# Side-chain swaps in a nanobody against a Bacillus DUF2513 protein

The target was a DUF2513 domain-containing protein from Bacillus. Its binding site lay mostly on β-strands, where acidic, polar and hydrophobic side chains sat close together.

Target sequence: MKLNHDCVRLLMLEFEEKLGLNDDICLSDIKSSKIADKFGQDETIYCVTKLIETEYLIGSIQRGGNEIWDIIVSSISFSGHEFLDNIRDDGIWKDTKAKISQLASVSLPTVSQVAAAFIKSRIGL

Starting nanobody (VHH) sequence: QVQLVESGGGSVQAGGSLRLSCAASGSLSGVKRIGWFRQAPGKEREGVAALRVSNGEPYYANSVKGRFTVSLDNAKNTVYLQMNSLKPEDTALYYCAAIVVNKVRTPSSLVTYYWGQGTQVTVSA

All structures and binding effects came from a computer model of the interface, not from measurement. Residues are numbered sequentially along each chain, without an antibody scheme.

The starting binder used all three of its binding loops, the CDRs. In CDR1, Arg33 formed salt bridges with target Asp24 and Asp70. Framework Phe37 and CDR2's Ala50 and Tyr59 gathered around target Trp69, while CDR3 lay across target Ser60, Gln62, Ile72 and Ser74. Each trial was compared with the reference, meaning the best design up to that point.

## Trial 1: arginine 105 to lysine, leucine 110 to proline

With these CDR3 swaps, the design outperformed the starting nanobody in silico. Neither old residue had a lasting contact, whereas Lys105 rested against target Ile58 and Pro110 against target Ile58 and Gly59. Binder Asn62 also engaged target Glu67, although some other CDR3 contacts lapsed. Proline may have steadied the loop, but the swaps were not tested separately. Both entered the reference.

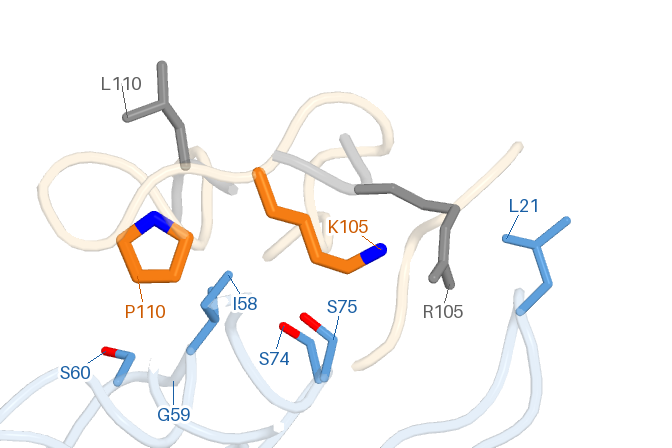
Leucine 110 to proline and arginine 105 to lysine, with old side chains gray, new ones orange, and target residues including Ile58 and Gly59 blue. Throughout, dashed lines are the polar contacts of just the one model drawn; the text follows the consensus of the predictions, so the two can differ.

## Trial 2: arginine 52 to lysine, isoleucine 99 to leucine

The predicted effect of this pair was negative, and the reference stood. In CDR2, Lys52 preserved arginine's salt bridge to target Asp29 but not its contact with target Cys26. In CDR3, Leu99 sat closer to target Ile72, yet binder Val111 lost that same partner. Even conservative swaps apparently disturbed the surrounding fit.

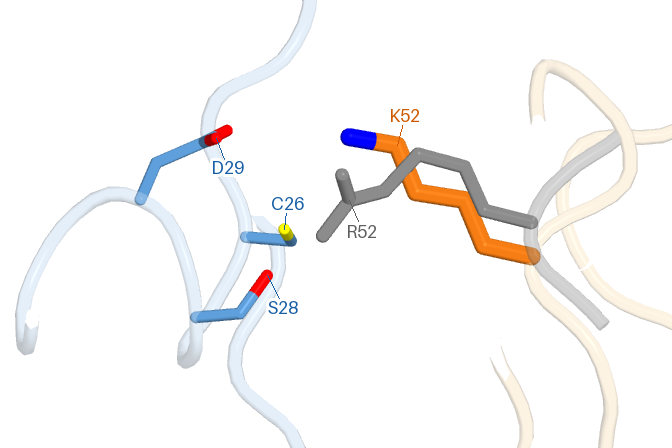
Arginine 52 to lysine beside target Cys26, Ser28 and Asp29.

## Trial 3: tyrosine 59 to tryptophan, tyrosine 113 to isoleucine

These swaps were predicted to impair binding and were dropped. Trp59 still met target Trp69 but lost tyrosine's packing and hydrogen bond with target Asp70. In CDR3, Ile113 only grazed target Gln62, to which Tyr113 had hydrogen-bonded. Each swap removed a hydroxyl facing a polar partner, a plausible source of the cost.

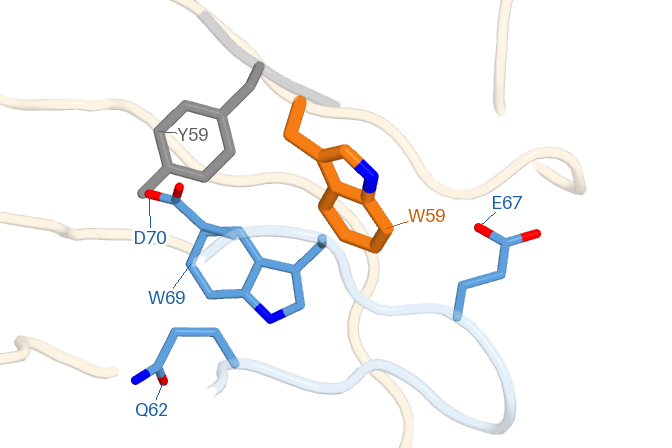
Tyrosine 59 to tryptophan near target Trp69 and Asp70.

## Trial 4: arginine 33 to lysine, valine 111 to tyrosine

This variant underperformed the reference by a wide margin in silico and was discarded. Arg33 had bridged target Asp24 and Asp70, and CDR3's Val111 had nestled against target Ser60 and Ile72. The new binder could not be placed reliably, so lysine's shorter reach and tyrosine's bulk remained only possible explanations.

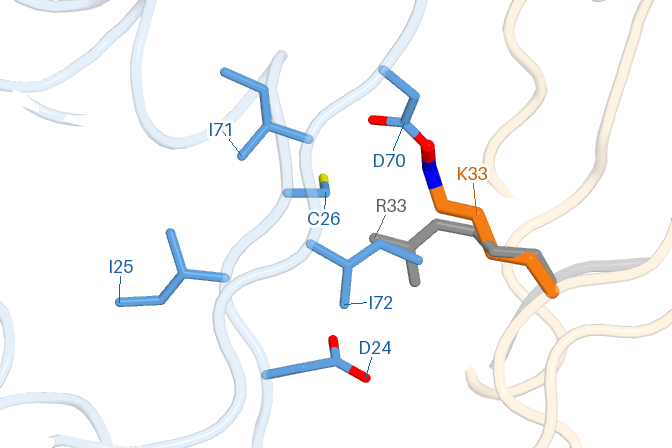
Arginine 33 to lysine with target Asp24, Asp70 and Ile72.

## Trial 5: arginine 33 to lysine, arginine 52 to leucine, tyrosine 59 to leucine

The triple variant was expected to be a weaker binder and was not kept. Lys33 paired with target Asp70 but no longer with Asp24. Leu52 lost arginine's hold on target Cys26 and Asp29, and Leu59 kept its packing without the hydrogen bond to target Asp70. New polar contacts from binder Lys32 and the framework apparently did not compensate.

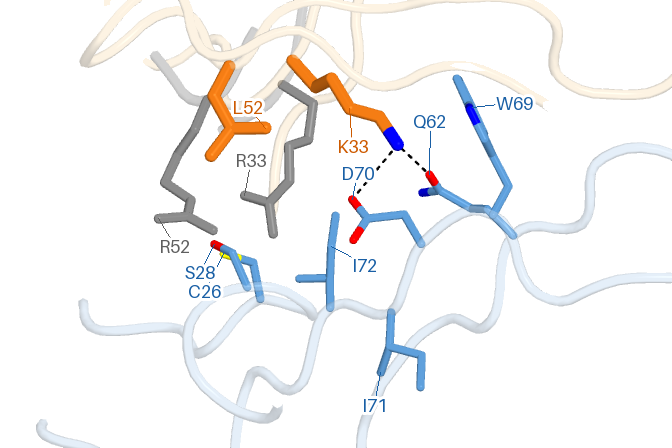
Arginine 33 to lysine and arginine 52 to leucine near target Cys26, Asp70 and Ile72.

## Trial 6: arginine 33 to lysine, isoleucine 99 to valine, tyrosine 113 to isoleucine

Here the predicted effect was strongly negative, leaving the reference unchanged. The swaps replaced the arginine between the target's aspartates, a lightly engaged isoleucine, and the tyrosine bonded to target Gln62. No dependable arrangement of the complex emerged, so there were no new contacts to explain the drop.

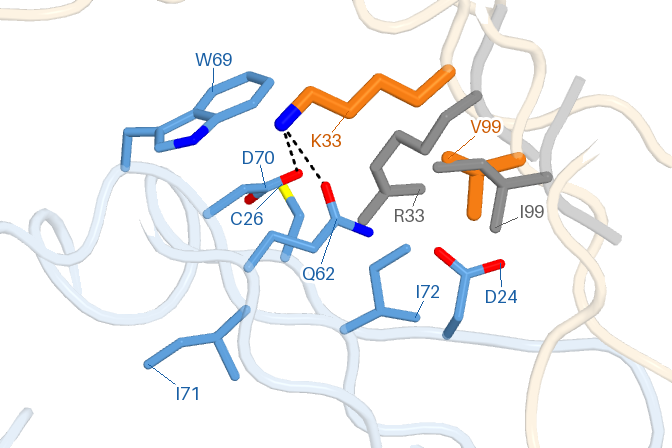
Arginine 33 to lysine and isoleucine 99 to valine with target Asp24, Gln62, Asp70 and Ile72.

## Trial 7: glutamate 57 to aspartate, tyrosine 59 to leucine, isoleucine 99 to leucine

This combination underperformed in silico and was set aside. In CDR2, Asp57 lost glutamate's hydrogen bond to target Ser28, probably because it was a carbon shorter. Leu59 again touched target Trp69 and Asp70 without a hydrogen bond, and Leu99 lost even isoleucine's faint contacts.

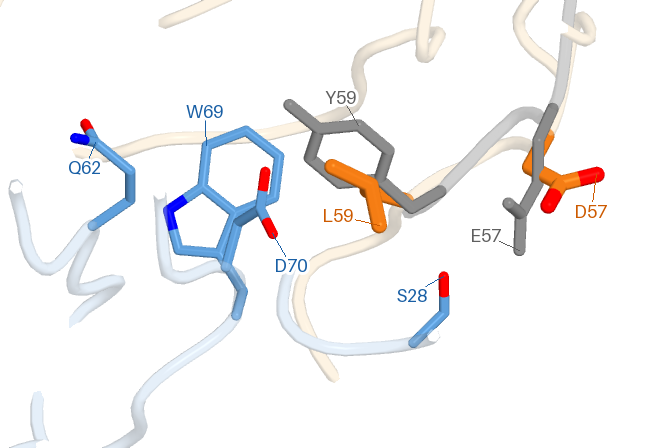
Tyrosine 59 to leucine and glutamate 57 to aspartate beside target Ser28, Trp69 and Asp70.

## Trial 8: tyrosine 59 to aspartate, valine 111 to proline

The pair was predicted to impair binding, so neither swap was retained. Pro111 extended valine's contacts to target Gly59 and Ser74, but Asp59 left target Trp69 and Asp70 for a hydrogen bond with target Ser28. The binder shifted, and its Arg33 parted from target Asp24. Replacing an aromatic ring with an acid near another acid may have outweighed the added packing.

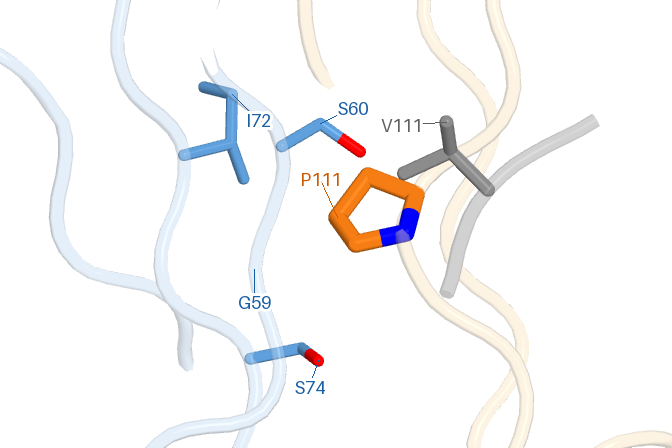
Valine 111 to proline with target Gly59, Ser60, Ile72 and Ser74.

## Trial 9: isoleucine 99 to phenylalanine, tyrosine 113 to serine

These CDR3 swaps were expected to give a weaker binder, and the reference held. Phe99 leaned on target Gln62, which isoleucine had only brushed, but Ser113 lost tyrosine's hydrogen bond there, presumably for lack of reach. Binder Asn62 also disengaged from target Glu67.

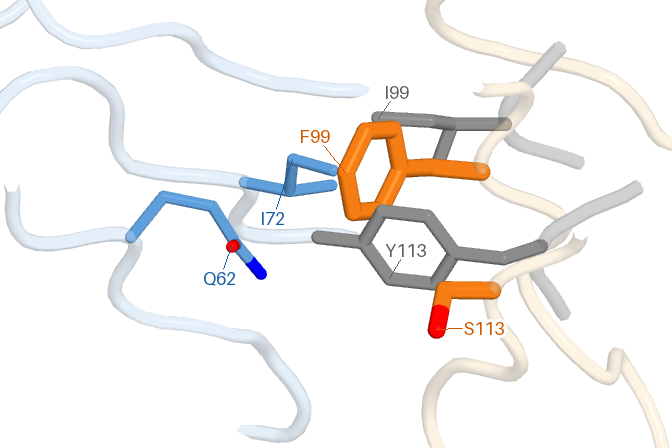
Isoleucine 99 to phenylalanine and tyrosine 113 to serine near target Gln62 and Ile72.

## Trial 10: lysine 32 to tyrosine, arginine 33 to methionine

The predicted effect of these CDR1 swaps was positive, and both joined the reference. Lys32 had contacted target Asn22 and Asp24. Tyr32 instead lay against target Gln62, Asp70 and Ile72, hydrogen-bonding to the glutamine and aspartate. Met33 gave up arginine's salt bridges and rested on target Gln62.

The binder settled into a different position. Its Arg52 switched from target Asp29 to Asp70, and the backbones of framework Gly47 and Tyr60 bonded to target Gly65 and Trp69, respectively, while binder Phe37 left that tryptophan. Arg33 was thus replaceable in this pairing, perhaps because other residues took over at target Asp70.

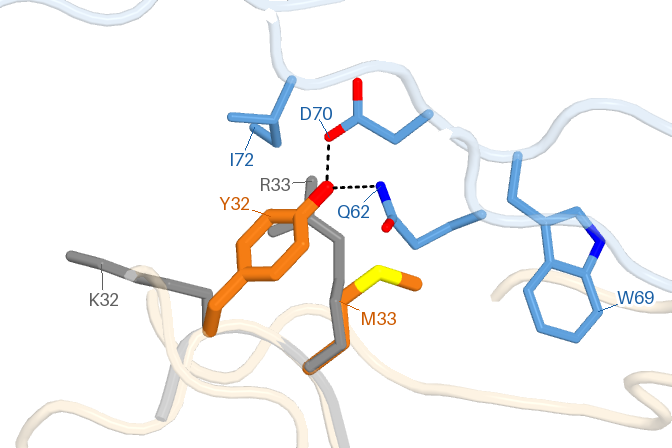
Arginine 33 to methionine and lysine 32 to tyrosine, with the old binder overlaid on the new pose, beside target Gln62, Trp69, Asp70 and Ile72.

## Trial 11: arginine 52 to isoleucine, tyrosine 59 to phenylalanine, valine 111 to leucine

This design underperformed the updated reference in silico and went no further. Phe59 stayed against target Trp69, and Leu111 added target Gln62 to valine's contact with Ser60. The likeliest cost lay with uncharged Ile52, which could not replace arginine's salt bridge to target Asp70.

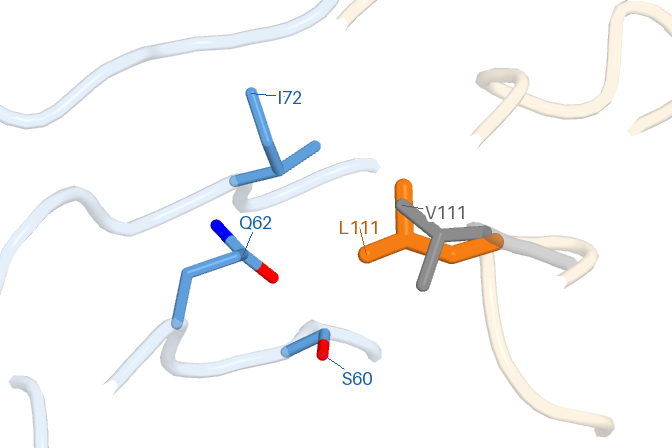
Valine 111 to leucine with target Ser60, Gln62 and Ile72.

## Trial 12: tyrosine 32 to phenylalanine, alanine 50 to glycine

Trimming these side chains was predicted to impair binding, and neither swap was kept. Phe32 preserved the ring's packing but, lacking a hydroxyl, lost the hydrogen bonds to target Gln62 and Asp70. Without alanine's methyl group, Gly50 scarcely reached target Trp69. Either loss could have mattered.

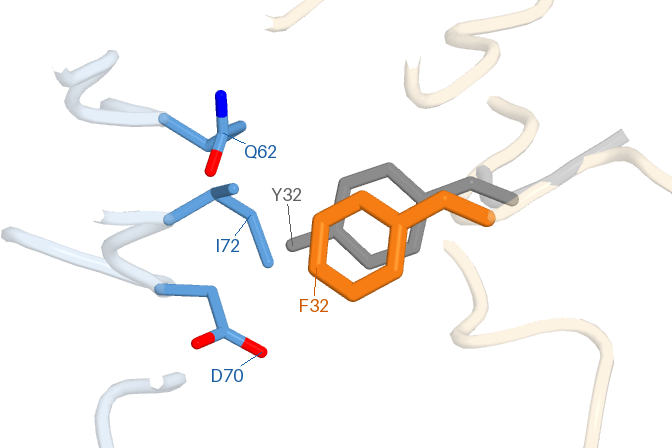
Tyrosine 32 to phenylalanine beside target Gln62, Asp70 and Ile72.

## Trial 13: alanine 50 to phenylalanine, tyrosine 113 to serine

The predicted effect was negative, so the reference remained. Phe50 touched target Trp69 as alanine had, and Ser113 lost only a marginal contact with target Gln62. However, framework Gly47, Tyr60 and Ala61 lost their contacts with target Gly65, Trp69 and Gly64, suggesting that the larger ring pushed the framework away.

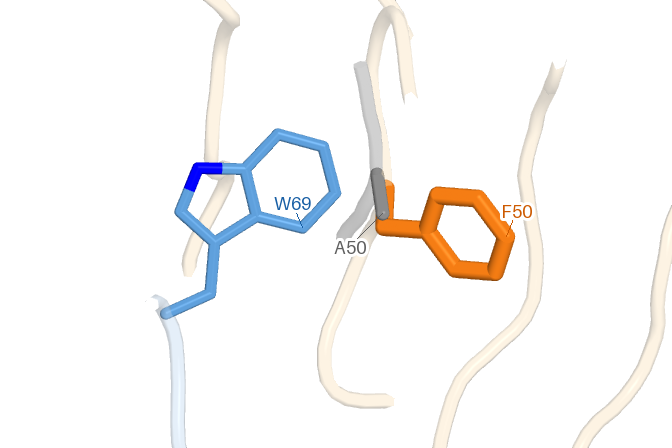
Alanine 50 to phenylalanine next to target Trp69.

## Trial 14: valine 101 to isoleucine, proline 107 to methionine, proline 110 to asparagine

These CDR3 swaps were predicted to improve binding, and all were carried forward. Asn110 retained much of proline's packing and added hydrogen bonds to the backbones of target Ser60 and Ile72 and the side chains of target Ser60 and Ser74. An amide both donates and accepts such bonds, which probably suited these strands.

Ile101 reached target Ile72, whereas valine had only skimmed target Asp24. Met107, like the proline before it, hardly met target Ile58. The gain belonged to the swaps as a group.

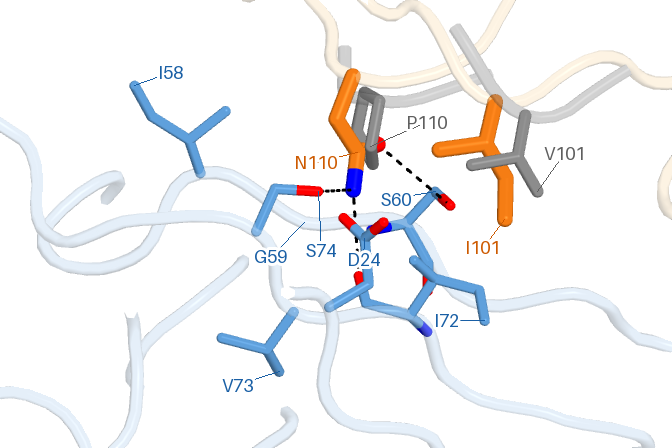
Proline 110 to asparagine and valine 101 to isoleucine with target Ile58, Ser60, Ile72 and Ser74.

## Trial 15: threonine 106 to serine, asparagine 110 to leucine

This variant was expected to be a much weaker binder and was rejected. CDR3 position 106 only brushed target Ile58 with either side chain. Leu110, similar in size to asparagine, still lay against the strands but made none of its hydrogen bonds. That pointed to the missing amide as the probable cause.

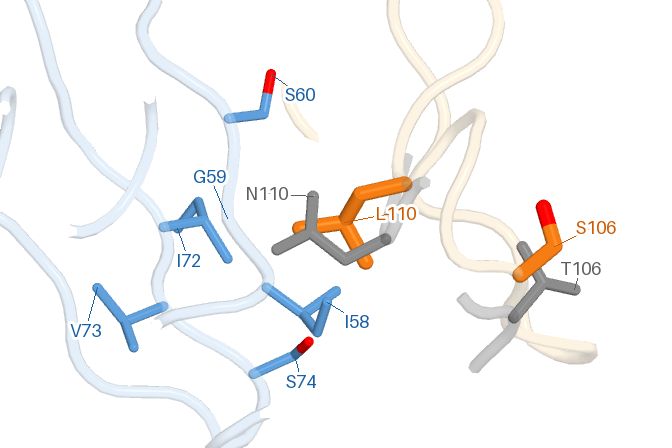
Asparagine 110 to leucine and threonine 106 to serine near target Ile58, Ser60, Ile72 and Ser74.

## Trial 16: arginine 52 to methionine, tyrosine 59 to phenylalanine, isoleucine 101 to glycine

Together these swaps were predicted to impair binding severely, and none was adopted. They removed the charge facing target Asp70, the hydroxyl of the ring beside target Trp69, and the side chain covering target Ile72. The modelled complex was too uncertain to show which loss mattered most.

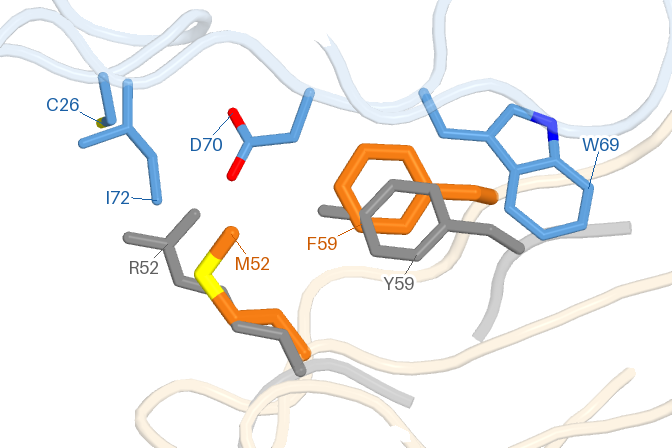
Arginine 52 to methionine and tyrosine 59 to phenylalanine with target Trp69 and Asp70.

## The resulting design

The best design came from trial 14. It far outperformed the start in silico, and its interface was predicted with confidence. Its net swaps were lysine 32 to tyrosine, arginine 33 to methionine, valine 101 to isoleucine, arginine 105 to lysine, proline 107 to methionine and leucine 110 to asparagine.

Final sequence: QVQLVESGGGSVQAGGSLRLSCAASGSLSGVYMIGWFRQAPGKEREGVAALRVSNGEPYYANSVKGRFTVSLDNAKNTVYLQMNSLKPEDTALYYCAAIVINKVKTMSSNVTYYWGQGTQVTVSA

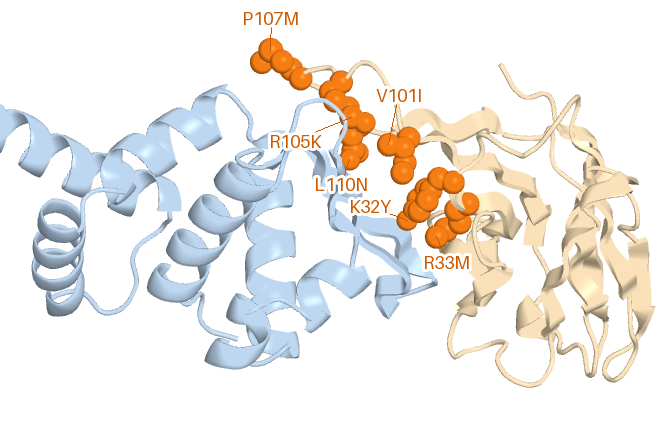
The final complex, with the target pale blue, the binder pale orange and side chains differing from the start as orange spheres.

## What this target wants from a binder

The predictions favored side chains that combined packing with hydrogen bonding. The clearest were binder Tyr32, against target Gln62 and Asp70, and binder Asn110, against target Ser60, Ile72 and Ser74. Positive charges complemented the site's acids, with binder Arg52 at target Asp70 and binder Lys105 at target Asp24.

Around target Trp69, the favored binder had a small alanine at 50 and tyrosine at 59, with its framework close to target Gly64, Gly65 and Glu67. Medium-sized nonpolar side chains at binder positions 33, 101 and 111 completed the packing.

Because swaps always came in groups, preferences at single positions remained inferences. Within that limit, the predictions argued against stripping the polar groups from binder Tyr32 or Asn110, neutralizing Arg52, reducing position 50 or 101 to glycine, and placing a bulky ring at 50 or an acid at 59.